Biochemist: Which surface does this minibinder cover? The target is DNA polymerase III subunit epsilon from Youngiibacter.

Target: METRIIKEYTVIDVETPNAKNDSICSIALLRVKEGKVVSKEYHLVDPEDYFDQFNVRLHGISKTMVKGSPSFSELWRRIGHHFNDGIIVAHNATFDLNVLAKSLRRSNLDVPDFRYVCTYRLSKAVNMGLRRHGLSYVCEYYGIGLEDHHNALCDAVACQEVFARINRSRPVTYADISVSSFSRG

Starting binder: NEDVEAILDDFDFSLPEARKLIRDVERELKKLKKKPPTKENREVYKYLKEMLKGLKIYVYEIENQ

The two are predicted to dock like this:
């Protein structure tokens, strides 16, 4: 079992425009080194696709808001390096990464073997008395403030704080890393 | 579906808002029934059916706590 503690990673969060889950309308990326956020990125994305009212009601991003934003393929040129060799952290990471994998395939781009850790799954493993493990509930459990929930940047910041709290009490190591390109999903 | 389960577990909507979300999903399912049963459409249908089931459980639990 690998015992090295993870000290460098990128926290992400995405929002989607529709239930196909093969495109994104926003993404946040927080690069973390030695427990400190060293950069924050937030991007609106033109998914080049329709917006379902369910999704707009959930996160507040509409088709008019993304006009003039880069397409996914344009944005990936700038941000893809975070995913190629780095470790990704997200709350419910399999959702975000599967959406990214589908978005990459839709754009005829190579899908990396994502290396990731999911804070939703970590919380279920370590906070066994907690009934719900959604980001807002885990934040409340740890006393972490969560402003503007369902905004990708705010949620990514909260996710980093959740990761840090779990890591303090139960160190997150390379043994906790999952690897997948989500080729079937 | 773990992804749907995790999404629903993060819900903090009021009853009126949750009911609006249910109506949104029901509307999309109705539209999907009229589309060809492609692999993509079947996957979307399955996803929305699971979301709808979870939303209804969410509402039921609030109403009966």
């Amino acid at each position: 079992m690998e015992t090295r503690i993870i000290k460098e990673y990128t926290v992400i969060d995405v929002e989607t425009p529709n239930a196909k889950n093969d495109s994104i309308c926003s993404i946040a990326l927080l690069r973390v080194k030695e427990g400190k956020v060293v950069s924050k990125e937030y991007h609106l994305v033109d998914p080049e696709d329709y917006f379902d009212q369910f999704n707009v009601r959930l996160h507040g991003i509409s088709k008019t808001m993304v006009k003039g934003s880069p397409s996914f393929s344009e944005l990936w040129r700038r941000i893809g390096h975070h995913f190629n060799d780095g470790i990704i952290v997200a709350h419910n990471a399999t959702f975000d990464l599967n959406v990214l994998a589908k978005s990459l395939r839709r754009s005829n781009l190579d899908v990396p073997d994502f290396r990731y850790v999911c804070t939703y799954r970590l919380s279920k493993a370590v906070n066994m008395g907690l009934r719900r493990h959604g980001l807002s509930y885990v934040c409340e459990y740890y006393g972490i403030g969560l402003e503007d929930h369902h905004n990708a940047l705010c949620d990514a910041v909260a996710c980093q704080e959740v990761f840090a709290r779990i890591n303090r009490s139960r160190p997150v190591t390379y043994a906790d890393i999952s690897v997948s390109s989500f080729s079937r999903g | 579906n773990e992804d749907v389960e995790a999404i629903l577990d993060d819900f903090d909507f009021s009853l009126p808002e949750a009911r609006k979300l249910i109506r949104d999903v029901e509307r999309e399912l109705k539209k999907l029934k009229k589309k060809p049963p492609t692999k993509e459409n079947r996957e979307v249908y399955k996803y929305l059916k699971e979301m709808l089931k979870g939303l209804k459980i969410y509402v039921y639990e609030i109403e009966n706590q």

Structural biologist: The binder's first helix lies across target Phe95, Tyr120 and the loop around Arg132. Its second covers target Phe54 and Arg57, and its third reaches target Ala19. All structures and binding effects here are computed, not measured.

Biochemist: What does Val44Thr do in the third helix?

Structural biologist: It is predicted to be neutral. Threonine, similar in size but more polar, stays against target Ala19 and loses target Lys20. The starting sequence remains the working design.

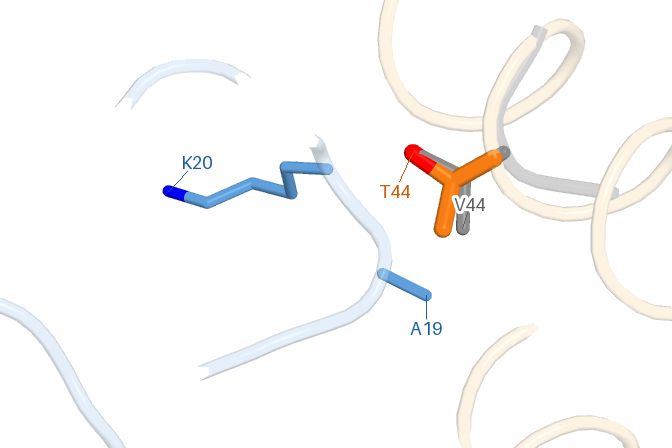
Val44Thr beside target Ala19 and Lys20, with the old side chain gray, the new orange and target residues blue. Throughout, dashed lines are the polar contacts of just the one model drawn; the description keeps to bonds found in a majority of the models.

Biochemist: And Asp9Lys, in the first helix?

Structural biologist: The predicted effect is strongly negative. Aspartate forms a salt bridge with target Arg132 and hydrogen bonds to Tyr120 and the backbone of His133 and Gly134. Lysine instead rests against target Phe95 in a shifted pose. That loop probably needs a short, negatively charged hydrogen-bond acceptor.

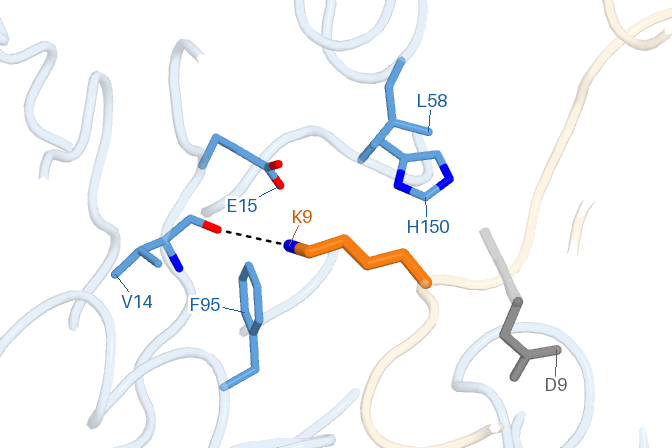
Asp9Lys near target Leu58, Phe95 and His150, with the old binder laid onto the new pose.

Biochemist: How about Asp3His/Asp24Asn/Glu28Gln/Leu48Met?

Structural biologist: The calculation disfavors it. The binder moves, position 3 loses its hydrogen bond to target Thr94, and position 24 its salt bridge to target Arg57. Gln28 leaves target Asp52, and Met48 only grazes target Ala19. The lost polar bonds may matter, but no change is isolated.

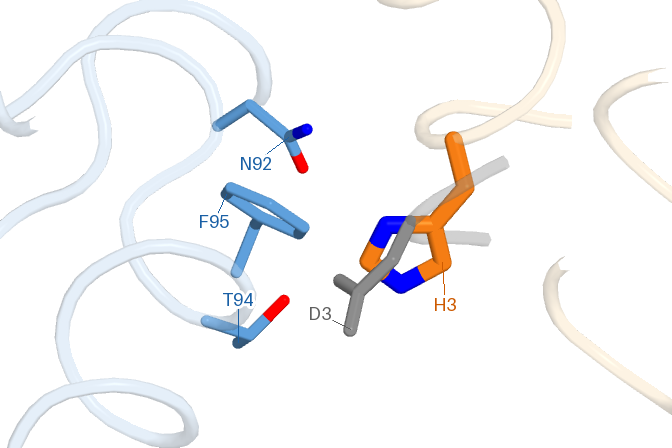
Asp3His with target Asn92, Thr94 and Phe95.

Biochemist: What comes of Asp10Glu/Lys20Met/Asp24Gln?

Structural biologist: This design is less likely to bind, by the model. The longer Glu10 reaches target His150 but gives up aspartate's hydrogen bonds to target Ser136. In the second helix, Met20 and Gln24 both lose target Arg57, removing a likely repulsion but also a salt bridge.

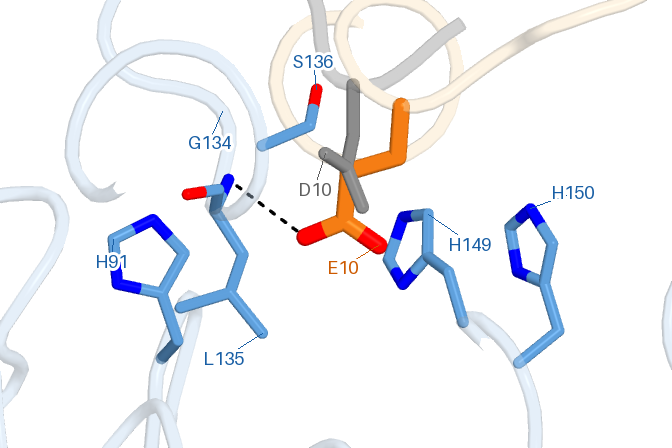
Asp10Glu among target Leu135, Ser136, His149 and His150.

Biochemist: And Glu5Ile/Asp9Ile/Lys20Glu/Glu40Asp?

Structural biologist: It is predicted to be highly deleterious. No reliable pose emerges, so new contacts cannot explain it. Isoleucine cannot make binder Asp9's polar bonds, which is one plausible cause.

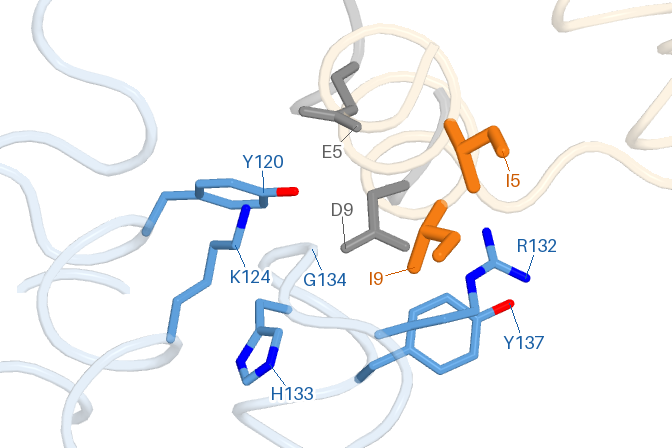
Asp9Ile and Glu5Ile laid onto the earlier pose, near target Tyr120 and Arg132.

Biochemist: What about Leu8Lys/Asp10Ala/Leu48Val?

Structural biologist: These changes are predicted to destabilize the complex greatly. Alanine lacks the carboxylate that bonds to target Ser136, His149 and the Leu135 backbone. Position 8 also loses its backbone hydrogen bond to target Arg132, and the shorter Val48 hardly reaches target Ala19.

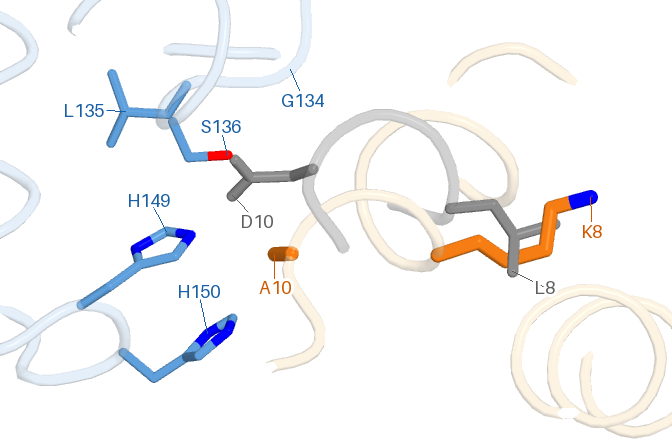
Asp10Ala and Leu8Lys with target Leu135, Ser136 and His149.

Biochemist: How does Ile7Val/Phe13Val/Asp24Gln fare?

Structural biologist: It is strongly disfavored by the calculation. Val7 still meets target Phe95, but shrinking the binder's loop residue Phe13 removes its contact with target Leu58. Gln24 also gives up the salt bridge to target Arg57. Hydrophobic and electrostatic losses may add up.

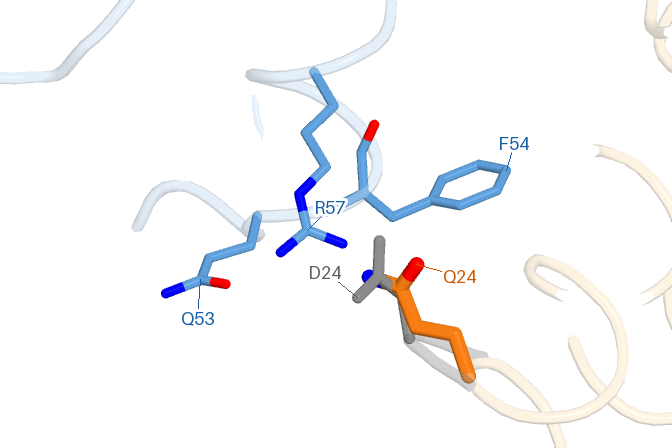
Asp24Gln near target Gln53, Phe54 and Arg57.

Biochemist: And Asp24Gln alone?

Structural biologist: Its predicted effect is negative. Glutamine hydrogen-bonds to target Gln53, but the salt bridge to Arg57 goes, and the pose shifts, separating binder Ile7 from target Phe95. In this setting, the neutral amide seems a poor trade.

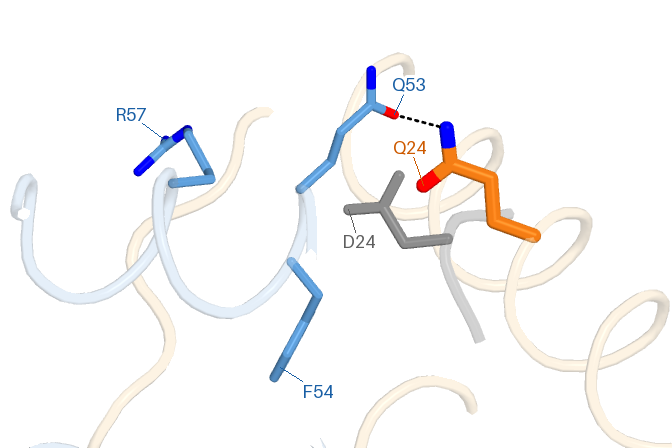
Asp24Gln with target Gln53, Phe54 and Arg57.

Biochemist: What happens with Glu5Met/Leu21Phe/Lys39Arg/Val44Thr?

Structural biologist: The set is predicted to be beneficial and becomes the working design. In the second helix, Phe21 keeps leucine's contacts with target Phe54 and Arg57 and adds Leu58. Met5 and Arg39 only brush the target, while Thr44 sits as valine did. The larger ring plausibly covers this hydrophobic patch better, though its contribution is not isolated.

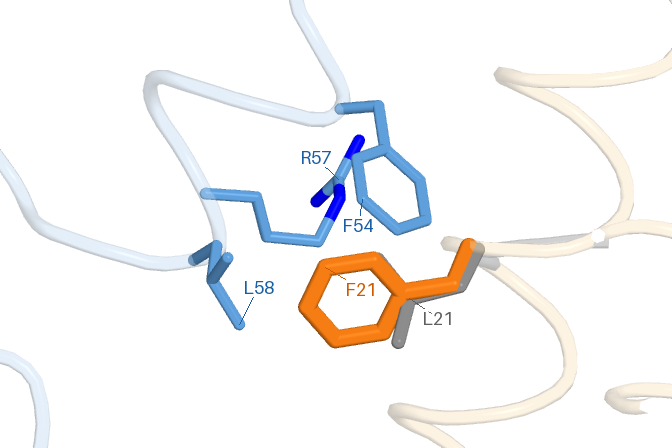
Leu21Phe beside target Phe54, Arg57 and Leu58.

Biochemist: What does Glu28Arg do on that background?

Structural biologist: It is predicted to destabilize the complex. Arginine turns a like-charge encounter with target Asp52 into a salt bridge, but the binder shifts, and its Asp3 and Ile7 lose their hold around target Thr94 and Phe95. Those distant losses may outweigh the local gain.

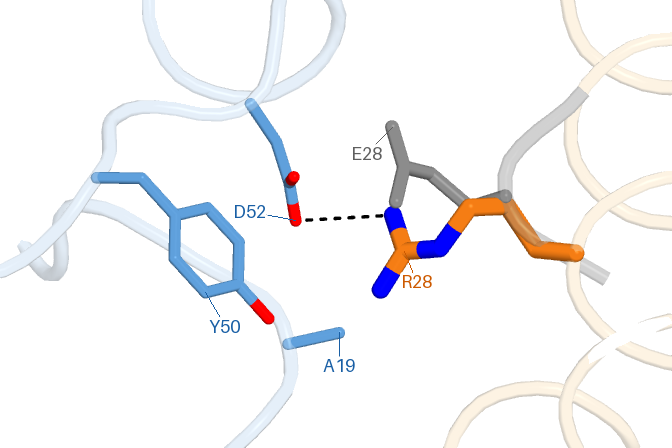
Glu28Arg with target Ala19, Tyr50 and Asp52.

Biochemist: And Asp24Gln in the current working design?

Structural biologist: Here the calculation favors it, and it is kept. The pose shifts, and Gln24 leaves target Arg57 to lie against Ala19 and Asp52 and hydrogen-bond to Asn55. Binder Asp12 gains bonds to target Arg132 and Tyr137, although binder Glu2 and Asp3 lose contacts. Since this change was disfavored earlier, the intervening changes, perhaps Phe21 nearby, apparently make the new arrangement accessible.

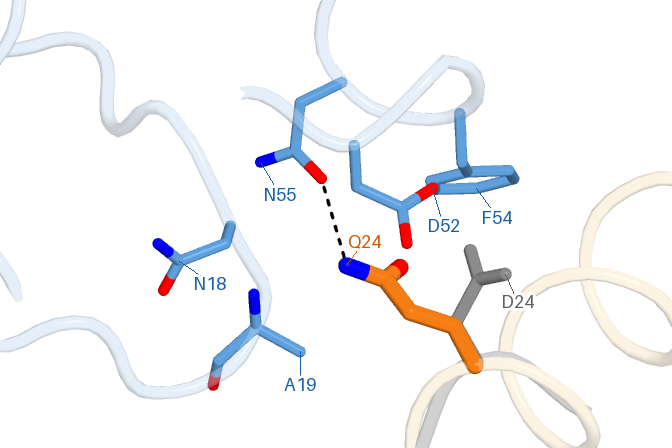
Asp24Gln near target Ala19, Asp52 and Asn55, with the old binder laid onto the new pose.

Biochemist: What about Ala6Met, in the first helix?

Structural biologist: The predicted effect is negligible, so it is not kept. Methionine extends alanine's packing from target Tyr120 to Asn92 and Arg121, and binder Glu2 regains a salt bridge with that arginine. These added contacts leave the flat outcome unexplained.

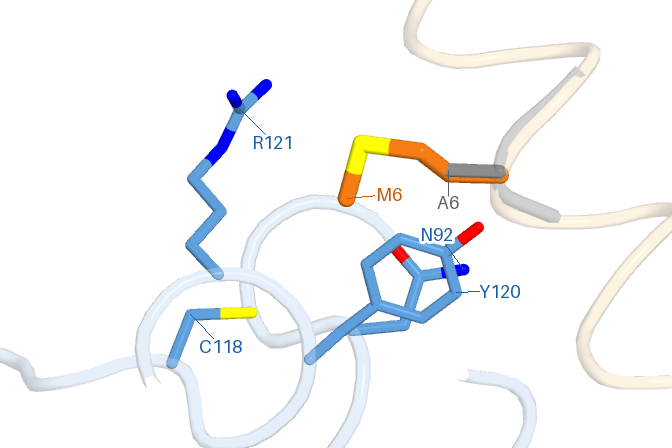
Ala6Met among target Asn92, Tyr120 and Arg121.

Biochemist: And Glu17Tyr/Phe21Leu/Glu28Asp?

Structural biologist: That design is far less likely to bind, by the model, and has no dependable pose to inspect. In the working design, Phe21 now touches target Ala19 and Phe54, and Glu28 hydrogen-bonds to target Tyr50. Smaller side chains might miss those partners, or the bulky Tyr17 might interfere.

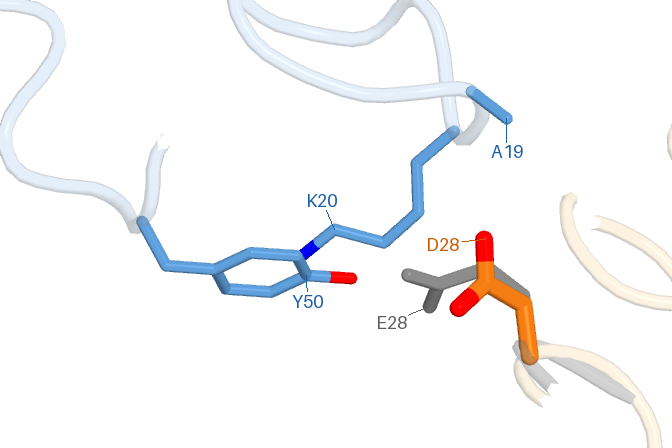
Glu28Asp laid onto the earlier pose, near target Ala19, Lys20 and Tyr50.

Biochemist: How does Ala6Lys/Lys20Met/Glu40Gly compare?

Structural biologist: It is predicted to be neutral, and the working design stands. Lys6 still meets target Tyr120, and Met20 target Phe54. Removing like charges near target Arg57 and Asp22 brings no net gain, perhaps offset by position 6 losing its backbone hydrogen bond to target Asn92.

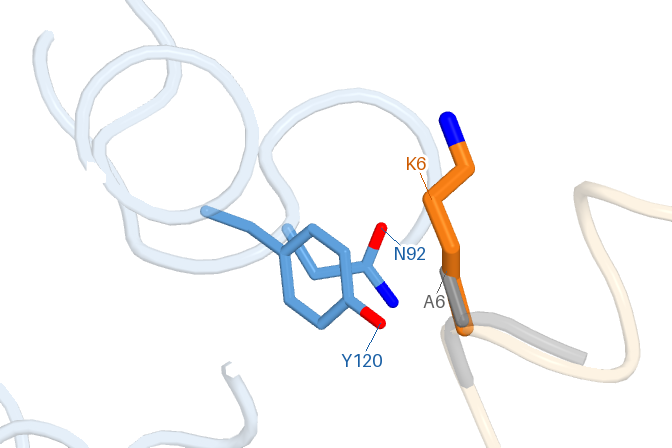
Ala6Lys beside target Asn92 and Tyr120.

Biochemist: What of Ala6Met/Ile7Met/Phe11Leu?

Structural biologist: Together they are predicted to stabilize the complex, and they are kept. Met6 lies against target Asn92, Tyr120 and Arg121. Met7 holds target Phe95, which the smaller Leu11 releases. Binder Glu2 and Asp3 recover their bonds to target Arg121 and Thr94. Because Ala6Met alone is neutral, the gain presumably needs at least one of its companions, perhaps to reseat the first helix.

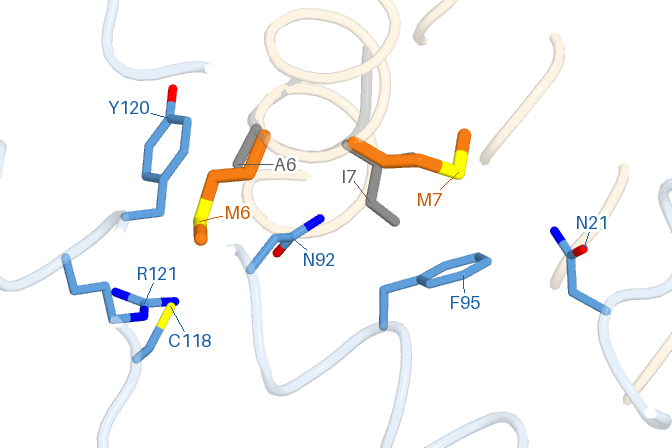
Ala6Met and Ile7Met with target Asn92, Phe95, Tyr120 and Arg121.

Biochemist: Which design is best overall?

Structural biologist: That one, which the calculation strongly favors over the start. It carries Glu5Met/Ala6Met/Ile7Met/Phe11Leu/Leu21Phe/Asp24Gln/Lys39Arg/Val44Thr.

Final binder: NEDVMMMLDDLDFSLPEARKFIRQVERELKKLKKKPPTRENRETYKYLKEMLKGLKIYVYEIENQ

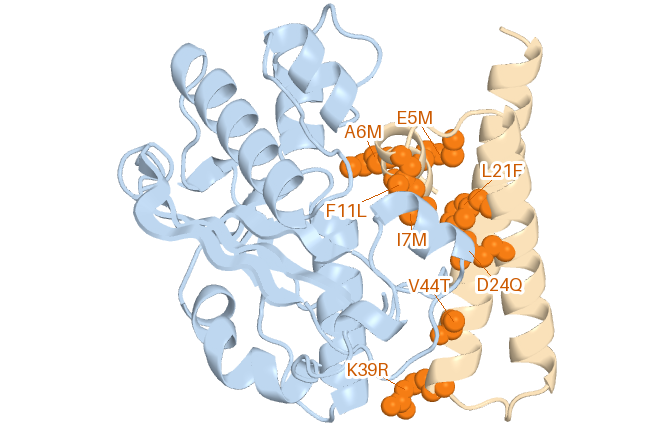
The final complex, with the target pale blue, the binder pale orange and side chains that differ from the start as orange spheres.

Biochemist: So what does this target want from a binder?

Structural biologist: The predictions favor aspartates at binder positions 9 and 10, bonding to the target stretch from Arg132 to Leu135, with support from binder Asp12. They favor hydrophobic cover for target Phe95 and Phe54, supplied here by Met7, Phe13 and Phe21, though none is tested alone. Binder position 24 depends on context: aspartate when facing target Arg57, glutamine when it can reach target Asn55. Binder positions 6 and 44 tolerate some variety.

They argue against lysine or isoleucine at position 9, and against arginine at 28, where glutamate bonds to target Tyr50. Combined changes also suggest avoiding replacement of binder Asp10 or smaller side chains at 13 and 21.